Designing a nanobody against a carrier domain-containing protein

The target is a carrier domain-containing protein from the Bacteroidota/Chlorobiota group.

Target sequence: MEKINHILADTLKIPFERTKENLGMDDVDHWDSLSHMNLIVAIEDAFGIELSGDDIAEMTTFNAIRTTISKYI

Starting nanobody, numbered sequentially along the chain: EVQLQASGGGLVQAGGSLRLSCAASGRIGRKYVMAWFRQAPGKEREFVTAILWSANITSYTDSVKGRFTISRDNAKNTVYLEMNSLKPEDTAVYYCATVYAAYAVGLESGNVELYWGQGTQVTVSS

All structures here are computed models, and every binding outcome is a prediction drawn from them rather than a measurement.

The first candidate, R30W, is predicted to bind less strongly than the starting design. The binder's R30, in CDR1, forms salt bridges with target E44 and E50, lies against E50 and hydrogen-bonds to the backbone of L51. With tryptophan, the model finds no reliable placement for the binder, probably because a neutral ring cannot pair with those acidic residues.

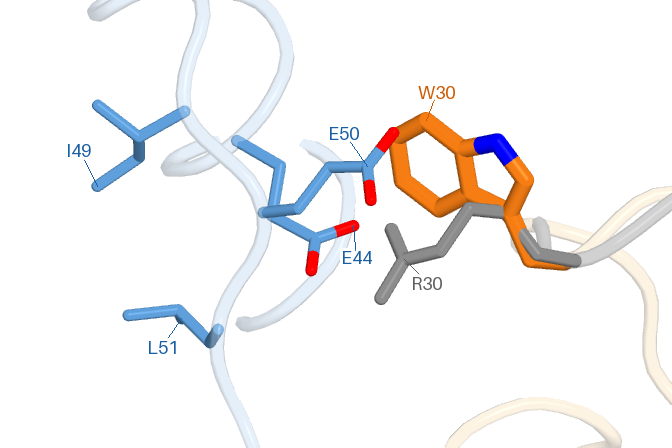
R30W laid onto the earlier pose near target E44, E50 and L51, with the old side chain gray, the new one orange and target residues blue. Each close-up shows one of several predicted models, with close polar atoms joined by dashes; only those that persist from model to model count as bonds in the text.

Under I57W, predicted binding is worse. The binder's I57, in CDR2, nestles against target H36, M37 and I56. Tryptophan is also hydrophobic but much bulkier, and the binding pose becomes uncertain, which suggests that it fits this spot poorly.

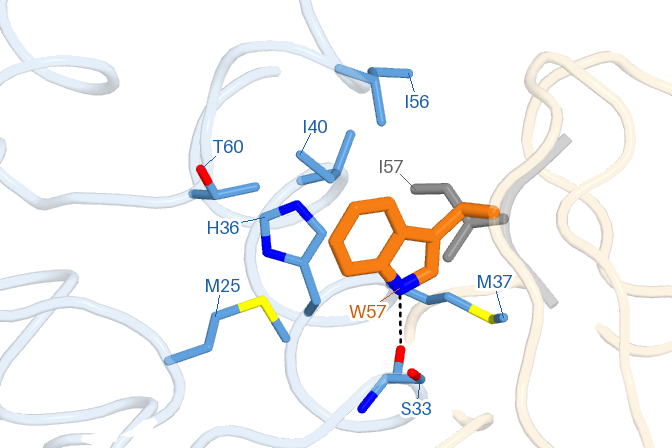
I57W beside target H36, M37 and I56.

The binder bearing I57N is also expected to stick less well than the running best, and again no dependable pose emerges. Asparagine is close to isoleucine in size but polar, so this largely greasy patch seems to need nonpolar character as well as fit.

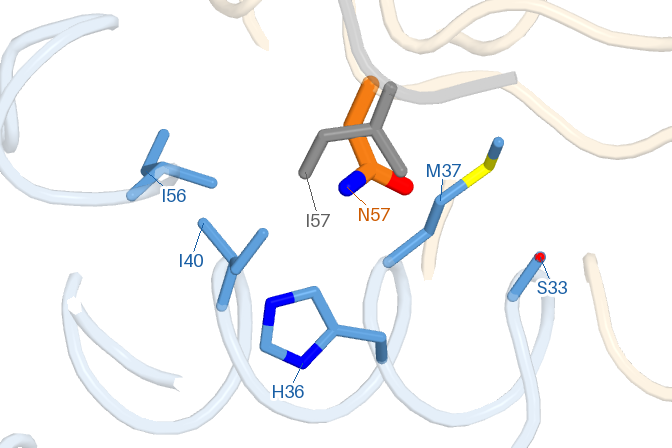
I57N beside target H36, M37 and I56.

L52F seems to enhance predicted affinity. In the binder's CDR2, leucine touches target M37 and I40, while phenylalanine keeps both and reaches V41. Nearby, binder A101 gains contact with M37, and I57 trades target H36 for S33. The larger ring plausibly covers more of the hydrophobic helix face. L52F is carried forward.

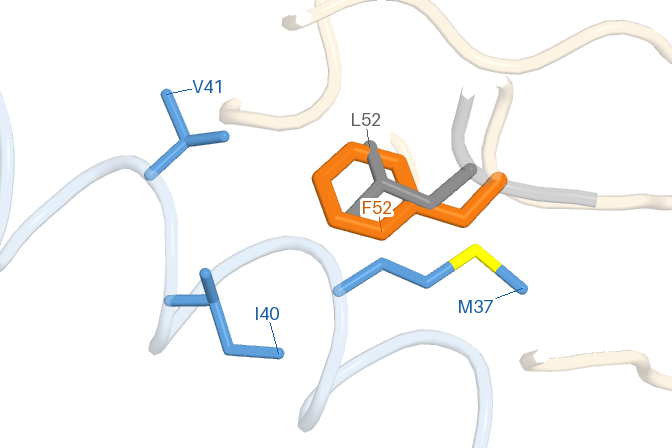
L52F with target M37, I40 and V41.

The modeled F52D variant binds far less strongly than the running best. The ring that covered target M37, I40 and V41 becomes a short, charged side chain, and the model cannot settle on a pose. Burying a carboxylate among nonpolar groups is costly, which likely explains the drop.

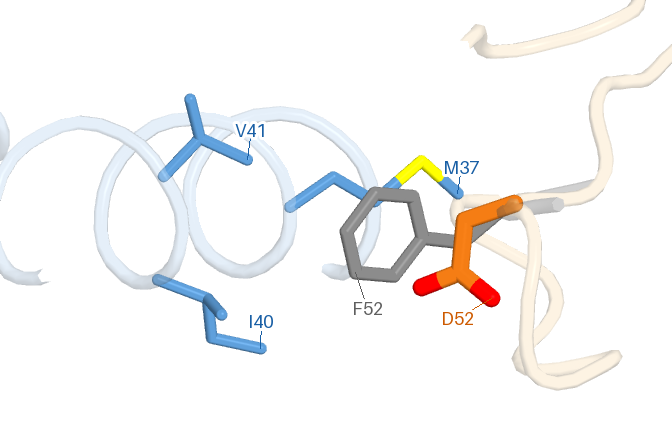
F52D laid onto the earlier pose near target M37, I40 and V41.

Under A50V, computed binding is worse. At this CDR2 position, alanine and valine alike only graze target L34 and M37. Elsewhere, binder V33 loses contact with M37, A104 loses L34, and E108 moves away from the like-charged target D32. The branched side chain may disturb its neighbors without adding useful contact of its own.

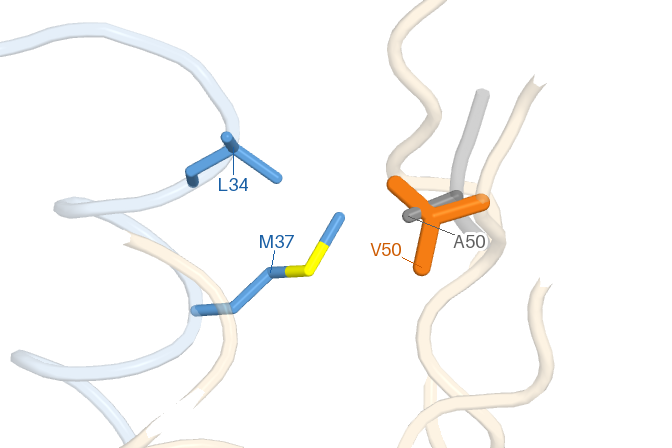
A50V near target L34 and M37.

The binder bearing A104R is predicted to hold the target far more weakly than the running best. The small A104, in CDR3, sits against target L34 and M37, whereas arginine leaves no trustworthy pose. A long, charged side chain probably has neither room nor a partner there.

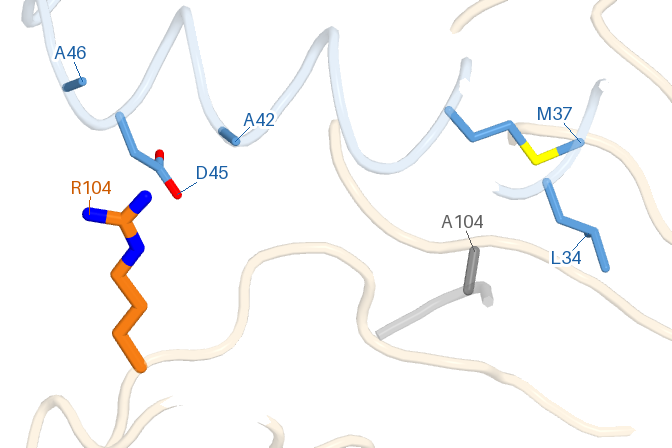
A104R laid onto the earlier pose near target L34 and M37.

A102R greatly enhances predicted affinity. This CDR3 alanine only brushes target N38 and V41. Arginine lies along V41 and A42, hydrogen-bonds to N38 and forms a salt bridge with D45. Here its chemistry appears to suit the surroundings, with nonpolar surface for its stalk and polar partners for its tip. A102R joins L52F in the running best.

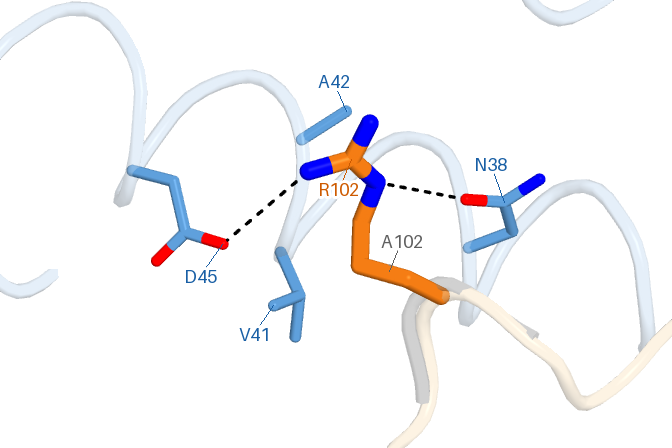
A102R with target N38, V41, A42 and D45.

In the models, the I57R variant binds far less strongly than the running best. Binder I57 now rests against target S33 and M37, and arginine makes the pose unreliable. With bulky, polar and charged replacements all losing ground, a compact hydrophobic residue looks best suited to this site.

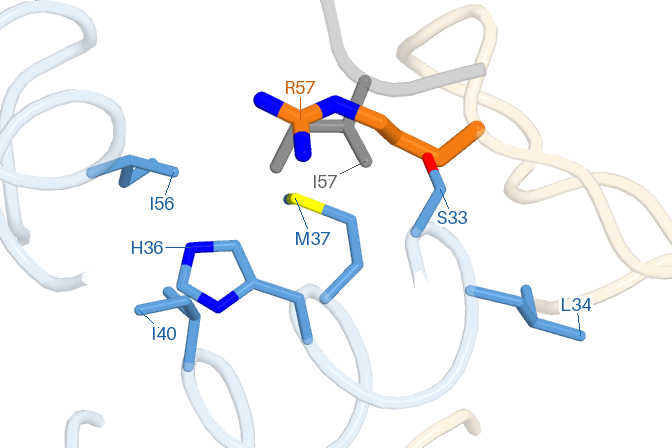
I57R near target S33 and M37.

Under R30Y, predicted binding is far worse. Binder R30 still pairs with target E44, touches E50 and bonds to the L51 backbone, but the tyrosine variant has no convincing pose. A hydroxyl can donate a hydrogen bond, yet apparently cannot stand in for the positive charge.

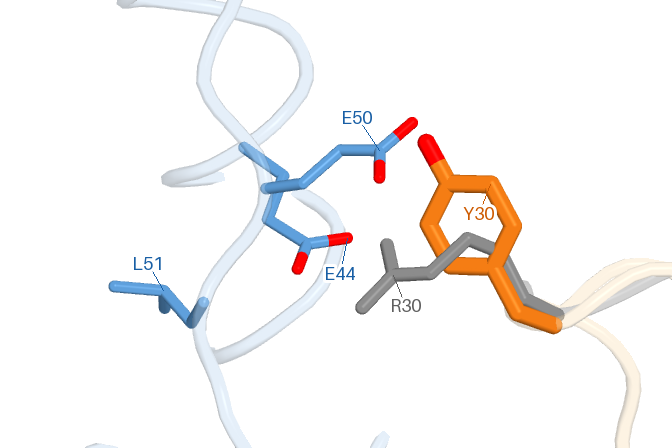
R30Y laid onto the earlier pose near target E44, E50 and L51.

The binder bearing Y100N is expected to stick less well than the running best. In CDR3, Y100 leans on target V41 and hydrogen-bonds to D45. Asparagine hardly reaches V41 and makes no bond to D45, and binder R102 also loses its hydrogen bond to N38. The shorter side chain seems unable to span the gap.

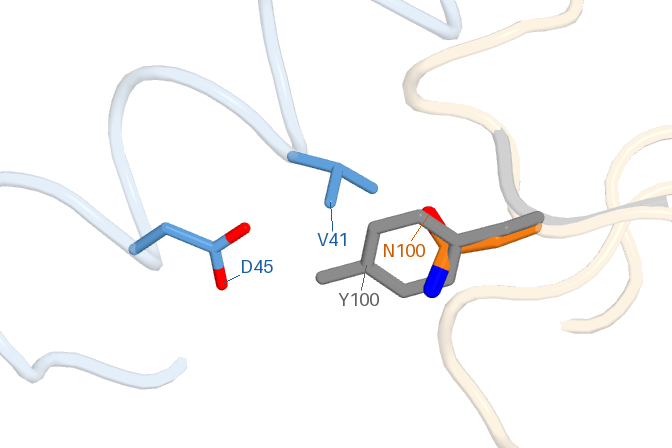
Y100N with target V41 and D45.

V105E seems to enhance computed affinity. Glutamate keeps this CDR3 valine's contacts with target L34 and S35 and adds a hydrogen bond to N38. Binder R102 gives up its salt bridge with D45 but settles against N38, gaining a backbone hydrogen bond, while A104 picks up contact with M37. The richer bonding around N38 may outweigh the lost bridge. V105E is kept alongside L52F and A102R.

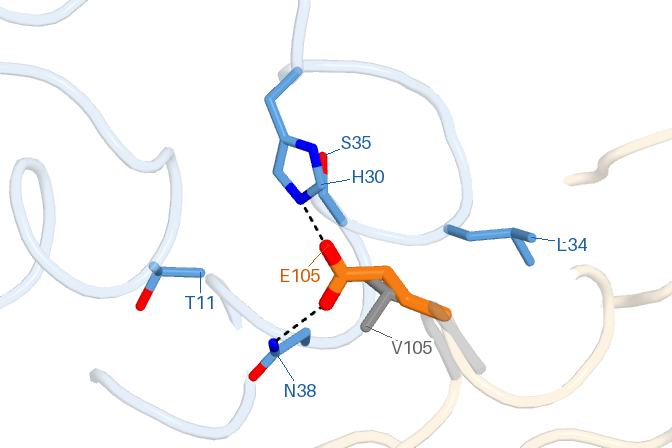
V105E with target L34, S35 and N38.

The R30F variant is predicted to bind far less strongly than the running best. Phenylalanine can reproduce neither the salt bridge to target E44 nor a side-chain hydrogen bond, and the binder's placement becomes doubtful. Every aromatic tried here fares poorly, consistent with an acidic patch that favors a positive partner.

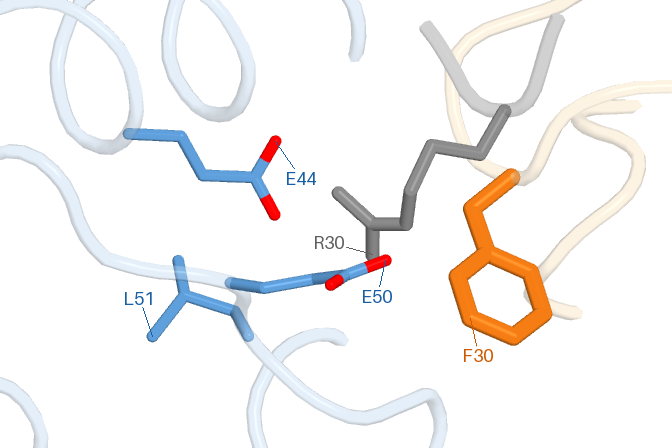
R30F near target E44, E50 and L51.

Under T58S, modeled binding is essentially unaffected. This CDR2 residue makes a backbone hydrogen bond with target S33, and serine preserves it, so the threonine methyl group appears to matter little. The running best keeps T58.

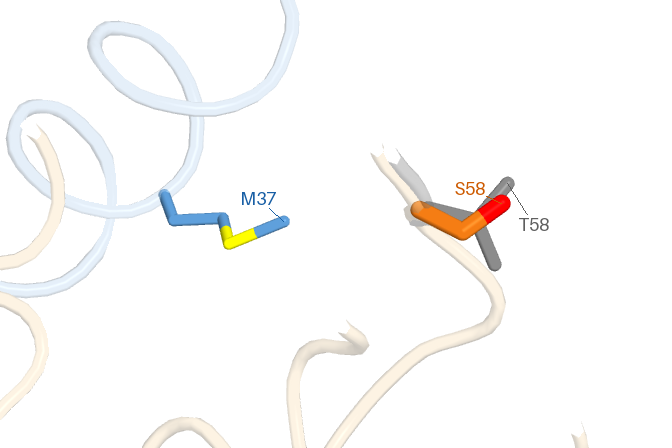
T58S with target M37.

The binder bearing R102A, a return to the original residue, is predicted to stick far worse than the running best. Arginine's hydrogen bonds with target N38 and its contact with V41 and A42 give way to a faint touch on N38. Binder E105 also loses its bond to N38 and ends up near the like-charged target D32. R102 thus appears valuable even without the D45 salt bridge, perhaps partly because it positions E105.

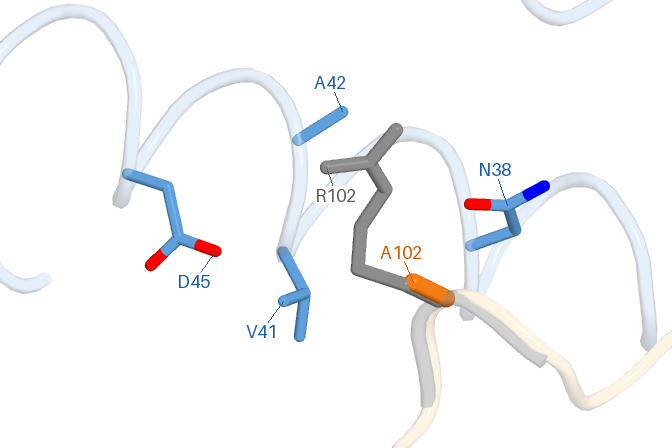
R102A with target N38, V41, A42 and D45.

L107V seems to diminish predicted affinity. In the running best, this CDR3 leucine only skims target L34, and valine actually makes firmer contact with it. The contacts do not explain the loss.

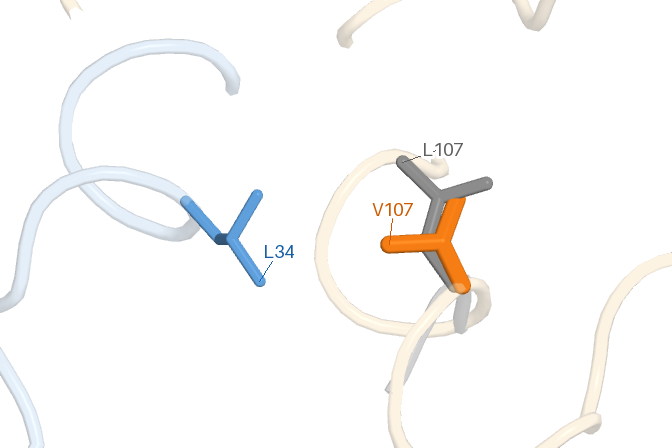
L107V beside target L34.

The modeled Y100K variant binds less strongly than the running best. Lysine could in principle pair with target D45, but it makes no lasting contact with the target, and tyrosine's hold on V41 and D45 is gone. Binder R102 regains its D45 salt bridge while lying less snugly against N38. As with asparagine, the loss suggests that tyrosine's rigid reach and polar tip are useful together.

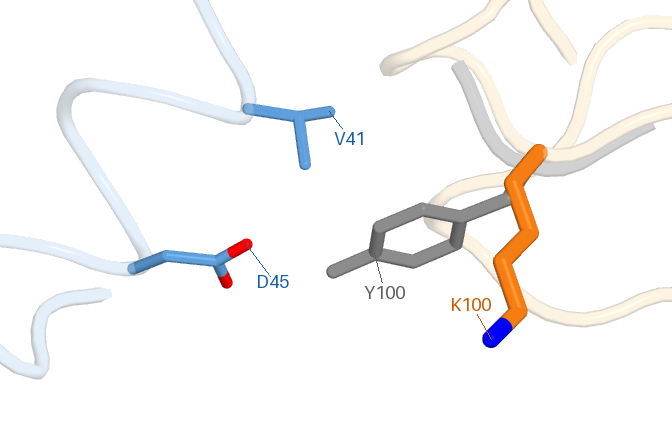
Y100K with target V41 and D45.

The best design overall is L52F + A102R + V105E. It is predicted to bind far better than the starting nanobody, and its interface is modeled with confidence.

Final sequence: EVQLQASGGGLVQAGGSLRLSCAASGRIGRKYVMAWFRQAPGKEREFVTAIFWSANITSYTDSVKGRFTISRDNAKNTVYLEMNSLKPEDTAVYYCATVYARYAEGLESGNVELYWGQGTQVTVSS

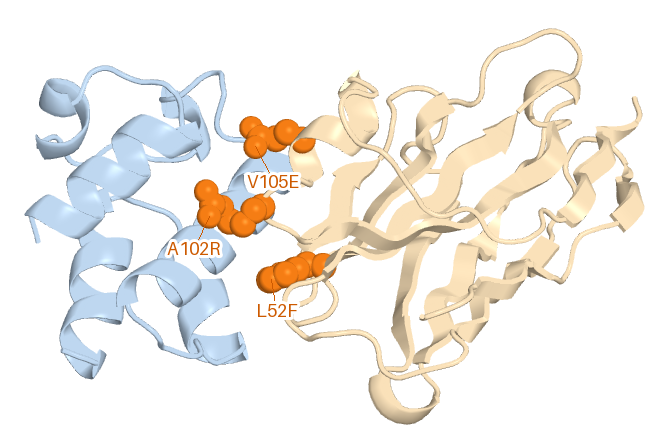
The whole final complex, with the target pale blue, the binder pale orange and side chains that differ from the start shown as orange spheres.

The predictions favor a binder that covers the target's hydrophobic helix face, made up of L34, M37, I40 and V41, with well-fitted nonpolar side chains. On the binder, that means phenylalanine at 52, a compact isoleucine at 57 reaching target M37 and I56, and small alanines at 50 and 104.

Around that core, the models favor polar groups that reach specific partners. Binder R30 meets target E44 and the L51 backbone, Y100 spans V41 and D45, and R102 and E105 both hydrogen-bond to N38. Binder K31 also pairs with D45, though no candidate tests it. Position 58 bonds through the backbone and accepts threonine or serine, while 107 does better as leucine than as valine.

The predictions argue against charge at binder positions 52, 57 and 104, extra bulk at 50 or 57, a polar amide at 57, aromatics in place of R30, and giving up Y100 or R102. A new contact or a nearby opposite charge is not enough alone: the favored changes keep a position's existing contacts and add others that match the neighboring target surface.